Side-chain replacements in an antibody Fv against a DUF695 domain-containing protein

The starting design is an antibody Fv with these variable domains: VH: QVQLVQSGAEVKKPGASVKVSCKASGYTFTDYNINWMRQAPGQGLEWMGWIYPKDGFTTYADKFQGRVTFTLDTSISTAYMELSRLRSDDTAVYYCARLWSYGDLSGNGYWGQGTLVTVSS VL: DVVMTQSPLSLPVTLGQPASISCRSSQSLLNSVLGNVLHWYLQKPGQSPQLLIYLASNRASGVPDRFSGSGSGTDFTLKISRVEAEDVGVYYCMQQFNTTATFGQGTKLEIK

Its target is a bacterial DUF695 domain-containing protein: MKLPPCSPENSILEGDLELAVLQKTLDKLKVMETPVGFYVVVLLKWAEGKEWYLTTRRDRNMPKVFKDLKRMNDHLREAYPTDSFELFRNQELPPRPKSAKPAQSSKAKPARTARKTKKGGEH

Predicted structure:
């Protein structure tokens, strides 16, 4: 199944998620296991079924990735304690949105793409 | 195609309660919040709160907390607003609405036709 | 509790002329995730309100391009480039920040 791209329109920051827990407007918290780590998707009662990727302010076009489940659970417990979450295995990271602007030039550093090899990004 | 149809006008005495119904059609009722607003004669719009149809979670504006109750009958896709201990300044047209939705950027808001509630001795 | 203040409250306009309505909030409506969570509604005489502009600057479906919205944070403006007879009614700004909503007082637009 094709995942929607992660972008500012469907990303949520930790501060907003913490507020939703406090206000009891968090509907569901989903943990998505991928080969490179875990990311969080939430549903909010006021957002009416829309899925939100938990991101950081530094990069709202990619979900925040936790390297292991224990660290992620410890982080979630500290930042926005909930009684439960659902874990989904065999998931993929969502794509970044395609850029309509000229890419960061032909000489630009690699985009913030995840590379599995040690050789780094080739363009 | 999306419609919100409200119950008819009501006349009440001070101290009574009123219950206004809002029947939804043209969409999946549990997918969208129902907001309630009112508008006193010659005055502006006033938001009263909303209800989440999946589990009945409600948020009420501070002004109405303790006097208003939102409920649902999902089997007939209907929301209800009950306002108790009515006063003459509760005379208004009451609206239900499906406001602009974060989960459906293509949709406009949809409002019921309004229900006049008159509170008089 | 967010207070929304509109000005002017009464706006008589000559047909074909521009109109501008200001809306100010008591606290920033700029959500770090959603942007400026401010909407504009028009209530024509005898009708329920209808959405004109959402998230400060986006026209709702079917709204003519003579309507535009702008602003950020606490200060927002609705502009009509050329007022037509069908534009008569009361204009409301509304914040819908997270879990609550608040309307401005309304601006009554009339043809003089």
């Amino acid at each position: 199944m094709k995942l929607p791209p992660c972008s500012p329109e469907n990303s949520i920051l930790e501060g907003d998620l913490e507020l939703a827990v406090l206000q009891k407007t968090l509907d569901k918290l989903k943990v998505m296991e991928t080969p490179v780590g875990f990311y969080v998707v939430v549903l909010l009662k006021w957002a009416e079924g829309k899925e939100w990727y938990l991101t950081t302010r530094r990069d709202r076009n990619m979900p925040k990735v936790f390297k292991d489940l224990k660290r992620m659970n410890d982080h979630l417990r500290e930042a926005y304690p909930t009684d439960s979450f659902e874990l989904f295995r065999n998931q993929e990271l969502p794509p970044r949105p395609k850029s309509a602007k000229p890419a960061q030039s032909s000489k630009a550093k690699p985009a913030r793409t995840a590379r599995k090899t040690k050789k780094g990004g080739e363009h | 195609q999306v419609q919100l149809v409200q119950s008819g006008a009501e006349v009440k005495k001070p101290g009574a309660s009123v219950k206004v119904s809002c029947k939804a059609s043209g969409y999946t009722f549990t997918d969208y919040n129902i907001n309630w607003m009112r508008q006193a004669p010659g005055q502006g719009l006033e938001w009263m709160g909303w209800i989440y149809p999946k589990d009945g979670f409600t948020t009420y504006a501070d002004k109405f907390q303790g006097r208003v109750t939102f409920t649902l009958d999902t089997s007939i896709s209907t929301a209800y607003m009950e306002l108790s201990r009515l006063r003459s300044d509760d005379t208004a047209v009451y609206y239900c609405a499906r406001l602009w939705s974060y989960g459906d950027l293509s949709g406009n808001g949809y409002w019921g036709q309004g229900t006049l509630v008159t509170v008089s001795s | 509790d967010v207070v929304m203040t509109q000005s002017p409250l009464s706006l008589p306009v000559t047909l074909g002329q521009p109109a501008s309505i200001s809306c100010r909030s008591s606290q920033s409506l700029l959500n770090s995730v959603l942007g400026n969570v401010l909407h504009w509604y028009l209530q024509k005489p005898g009708q329920s309100p209808q959405l004109l502009i959402y998230l400060a600057s986006n026209r709702a479906s079917g709204v003519p391009d003579r309507f535009s919205g702008s602003g950020s944070g606490t200060d927002f403006t609705l502009k009509i480039s050329r007022v037509e007879a069908e534009d008569v009614g009361v204009y409301y700004c509304m914040q819908q920040f997270n879990t609550t909503a608040t309307f401005g007082q309304g601006t009554k637009l009339e043809i003089k």

All structures and binding changes here are computed predictions, not laboratory observations. Binder residues carry H: or L: for the heavy or light chain, and target residues have no prefix. Numbering is sequential along each chain and follows no antibody scheme.

The Fv sits mainly on the target loop from K45 to E48. H:N33 hydrogen-bonds with both ends of that stretch, H:D55 forms a salt bridge with K45, and aromatic side chains lie around it. The light chain rests against W46 and W52 and reaches D16 and R60.

Does H:G103R, which replaces a CDR-H3 glycine that only grazes A47, E48 and K50, outperform the starting design? Yes, it is predicted to bind far better, and it becomes the current lead. The pose shifts, and the arginine lies against E48 and hydrogen-bonds to its backbone. A long side chain probably gains a hold that glycine cannot, outweighing a new closeness between the negative charges of H:D55 and D27.

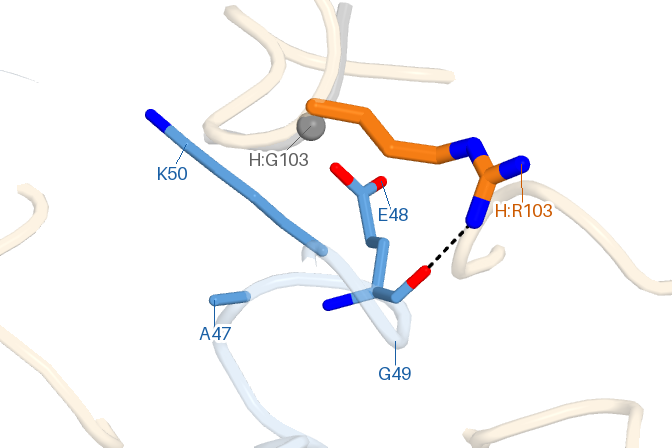
H:G103R beside A47, E48, G49 and K50, with the old residue gray, the new one orange and target residues blue. Here and below, any dashes link polar atoms that lie close in one sampled model; the text goes by what most predictions agree on, which may be fewer bonds.

In CDR-H2, H:Y52 hydrogen-bonds to D27 and rests against D27, K45 and E48. Should H:Y52W bind worse than the current lead? Yes, its predicted binding is weaker. Tryptophan keeps K45 and E48 in a shifted pose but loses D27. H:K54 gains a salt bridge to D27, which apparently does not make up for losing the tyrosine's hydrogen bond.

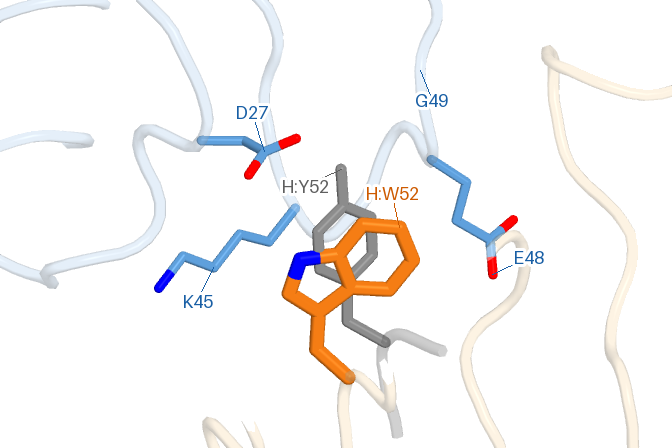
H:Y52W with D27, K45, E48 and G49.

H:S101 in CDR-H3 hydrogen-bonds to E48, while L:V33 in CDR-L1 leans on W52. What does H:S101D+L:V33Y do to the strength of the complex? It greatly weakens it in the prediction, and no reliable pose emerges. Aspartate may repel E48 and tyrosine may crowd its site, but their effects cannot be separated.

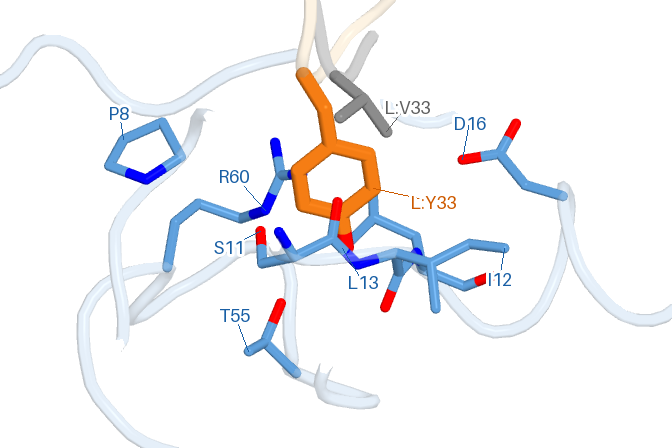
L:V33Y laid onto the earlier design's pose, near S11, I12, D16 and R60.

H:N33 in CDR-H1 hydrogen-bonds to the K45 backbone, touches E48 and bonds to it through its own backbone. Is it true that H:N33Y and the current lead bind about equally? No, the mutant is predicted to bind far worse and cannot be placed with confidence. A bulky ring probably cannot reproduce the close polar fit of asparagine.

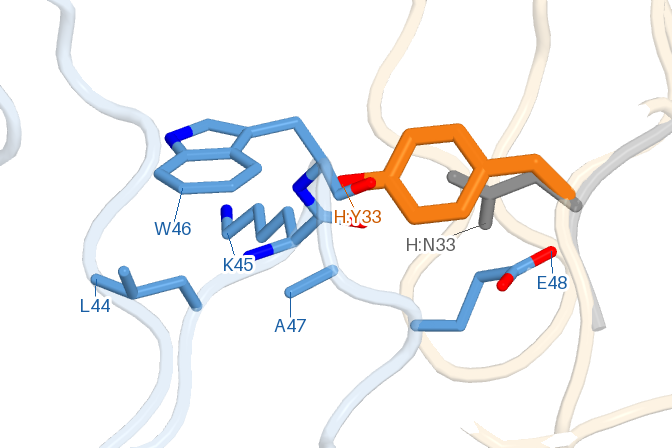
H:N33Y laid onto the earlier design's pose, beside L44 through E48.

True or false: L:V33S alone, removing the valine that leans on W52, changes binding very little? False; computed binding improves, and this mutant becomes the current lead. The pose shifts, and serine only brushes P8, S11 and R60. These faint contacts do not explain the gain, though a small polar residue may suit this largely polar patch.

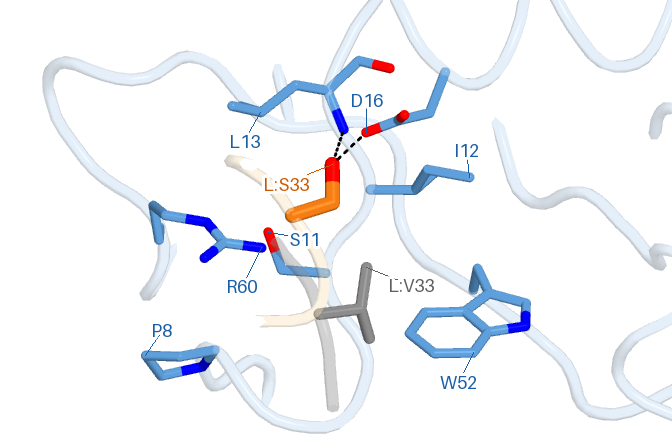
L:V33S among P8, S11, D16, W52 and R60.

Would H:Y52T+H:S101E, replacing the hydrogen-bond partners of D27 and E48 respectively, make binding worse or better? Far worse, according to the prediction, which yields no dependable pose. Threonine is probably too short to reach D27, and glutamate may repel E48. Either or both could be responsible.

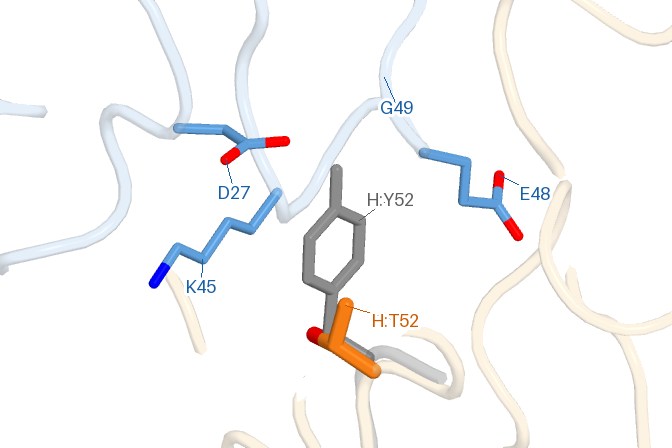
H:Y52T laid onto the earlier design's pose, with D27, K45 and E48.

H:D31 in CDR-H1 makes only glancing contact with E48. Does H:D31S outperform the current lead? No, they are predicted to perform alike, so the aspartate stays. Serine touches E48 just as lightly, suggesting that this position contributes little.

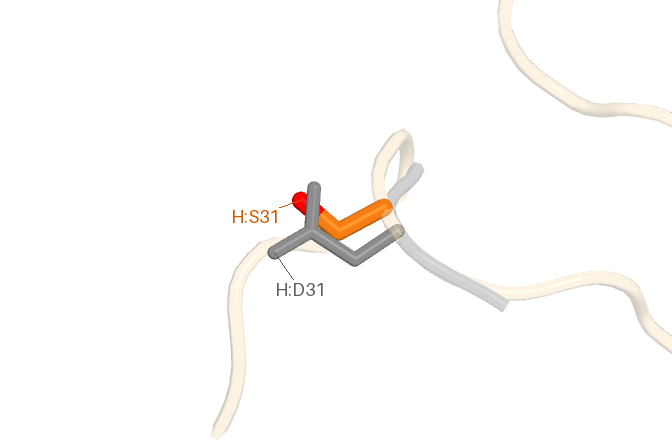
H:D31S, with no target residue close enough to be drawn.

H:F57 in CDR-H2 lies across K24, T25 and K45. Should H:F57T bind worse than the current lead? Yes, weaker binding is expected. Threonine still touches K45 and adds a hydrogen bond to it, but gives up K24 and T25. The ring's broad coverage seems worth more than the new bond.

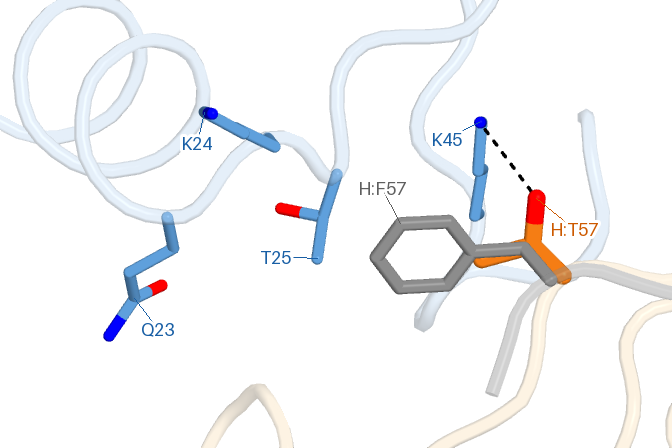
H:F57T with Q23, K24, T25 and K45.

L:N31 in CDR-L1 has no lasting contact with the target. What does L:N31Y do to the strength of the complex? It weakens the modelled complex. Tyrosine finds no steady partner either, while L:N98 gains a hydrogen bond to W46 and H:Y102 loses contact with A47. The cost may be indirect, but the contacts leave its cause unclear.

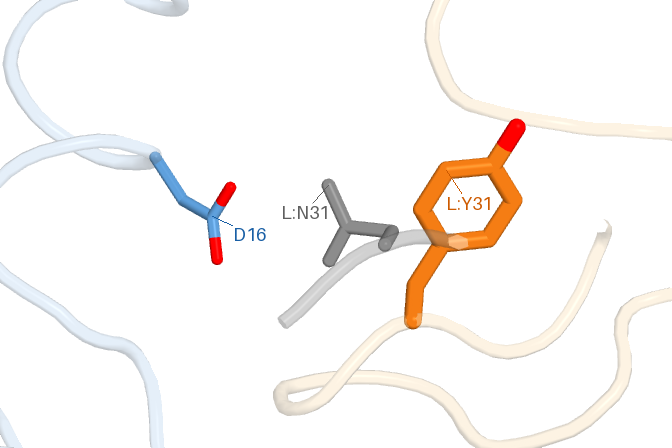
L:N31Y near D16.

H:W50 in CDR-H2 presses against K45 and W46. Is it true that H:W50Y binds about as well as the current lead? No, predicted binding is far worse. Tyrosine keeps W46 but loses K45, while L:T99 picks up contact with T25. Tryptophan's larger double ring is probably what lets it span both loop residues.

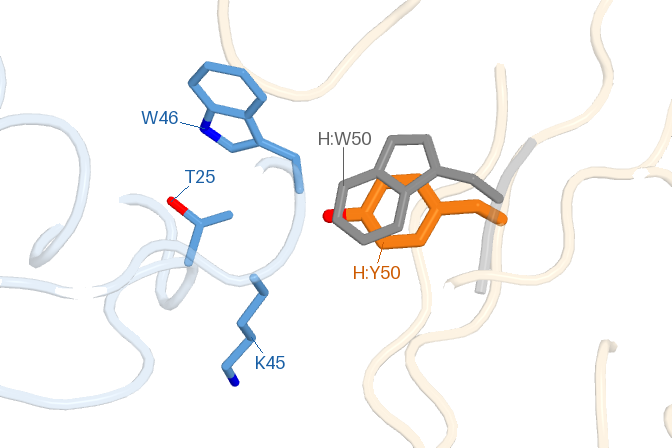
H:W50Y with T25, K45 and W46.

H:S101 hydrogen-bonds to E48, whereas H:L105 in the same loop has no steady target contact. True or false: H:S101Y+H:L105D changes binding very little? False; computed binding deteriorates sharply. In a shifted pose, tyrosine only skims E48, aspartate finds no steady partner and H:Y52 also leaves E48. New bonds from H:K54 to D27 and from the L:S33 backbone to D16 do not compensate. A looser hold on E48 is a plausible cause, though the aspartate could also disturb CDR-H3.

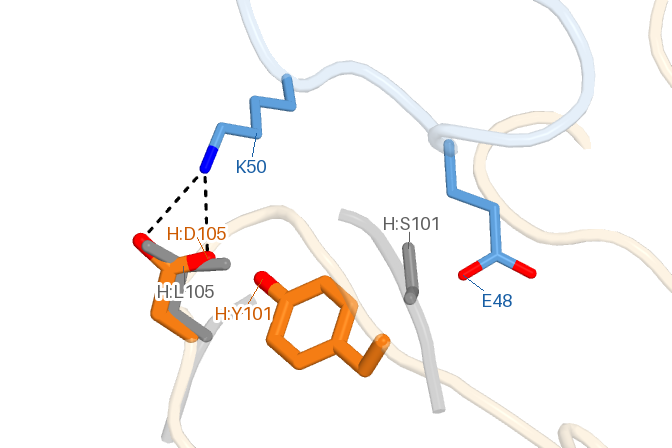
H:S101Y+H:L105D near E48 and K50, with the old binder laid onto the new pose.

H:R103 lies against E48 and bonds to its backbone, while L:R59 in CDR-L2 makes no lasting target contact. Would H:R103K+L:R59N make binding worse or better? Better, by prediction, and both replacements enter the current lead. Lysine preserves the E48 contacts and also rests against K50, while L:N59 still has no steady partner. The added packing may explain the gain, but neither replacement is tested alone.

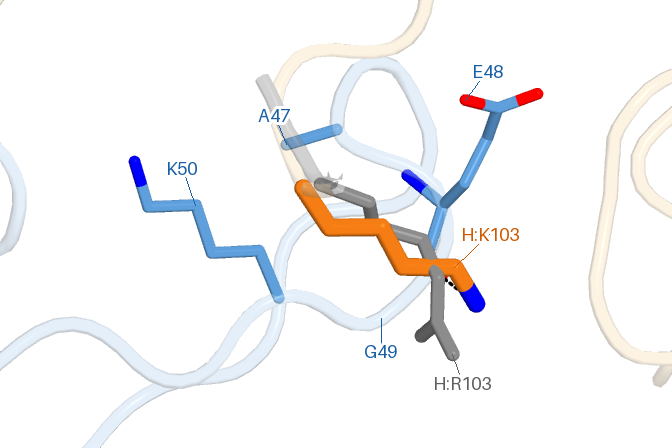
H:R103K with A47, E48, G49 and K50.

H:Y32 in CDR-H1 rests against E48, the glutamate to which H:S101 bonds. Does H:Y32V+H:S101N outperform the current lead? No, it is predicted to underperform by a wide margin. The pose shifts and both new side chains scarcely reach E48. H:K103 loses its bond to the E48 backbone and its contact with K50, and H:Y102 loses its backbone bond to K50. Together the replacements seem to loosen the fit around this loop, despite contacts gained elsewhere.

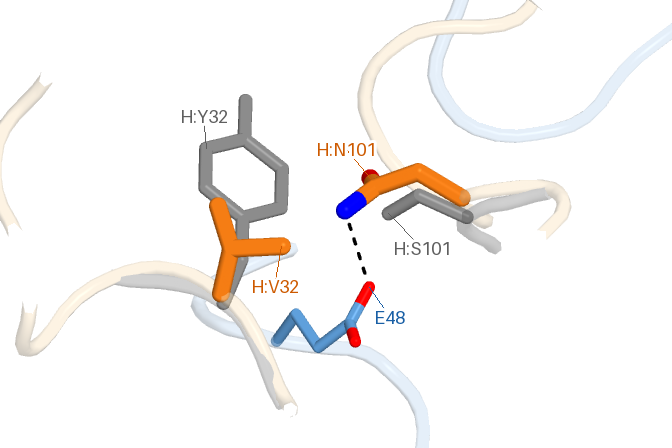
H:Y32V+H:S101N near E48, with the old binder laid onto the new pose.

Should H:W50F, replacing the tryptophan that spans K45 and W46, bind worse than the current lead? Yes, modelled binding is weaker. The pose shifts, phenylalanine keeps only W46, and L:S32 loses its hydrogen bond to D16. Both smaller rings thus lose K45, which suggests that ring size matters, although the contacts do not show why tyrosine costs more.

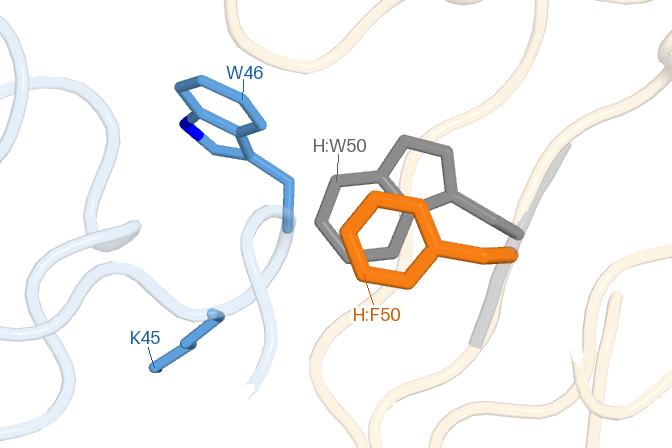
H:W50F with K45 and W46.

The best design overall differs from the start by H:G103K+L:V33S+L:R59N. It has a confidently modelled interface and is predicted to bind far better than the start. Its sequence is: VH: QVQLVQSGAEVKKPGASVKVSCKASGYTFTDYNINWMRQAPGQGLEWMGWIYPKDGFTTYADKFQGRVTFTLDTSISTAYMELSRLRSDDTAVYYCARLWSYKDLSGNGYWGQGTLVTVSS VL: DVVMTQSPLSLPVTLGQPASISCRSSQSLLNSSLGNVLHWYLQKPGQSPQLLIYLASNNASGVPDRFSGSGSGTDFTLKISRVEAEDVGVYYCMQQFNTTATFGQGTKLEIK

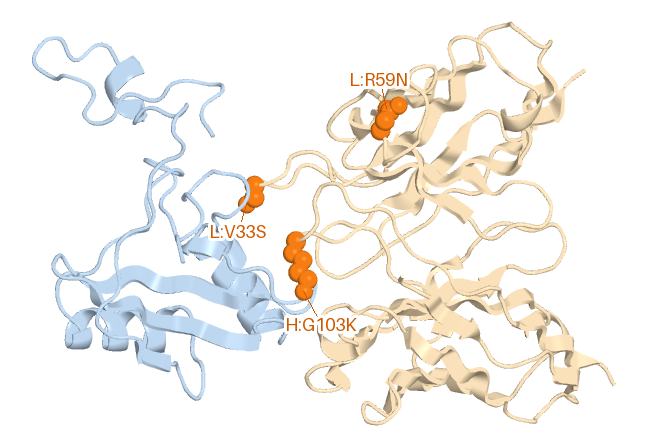
The whole final complex, with the target pale blue, the binder pale orange and side chains that differ from the start as orange spheres.

What does this target want from a binder? The predictions favor a close fit around its loop from K45 to K50, especially at E48. That means small, neutral hydrogen-bonding residues at H:N33 and H:S101, with the rings of H:Y32 and H:Y102 alongside. It also means a long, positively charged side chain, as in H:K103, that reaches the E48 backbone. Around K45 and its salt bridge with H:D55, they favor the broad ring of H:W50, a tyrosine at H:Y52 that also bonds to D27, and the flat surface of H:F57.

On the light chain, they favor the small polar L:S33, which in the final model touches E9 and W52 and bonds to the S11 backbone. Beside it, L:S32 holds D16 and R60, while L:N98 and L:T99 cover W46.

The predictions argue against smaller rings at H:W50, threonine at H:F57, tryptophan at H:Y52, and tyrosine at H:N33 or L:N31. Acidic or larger residues at H:S101 also look risky, although each is tested only alongside another replacement.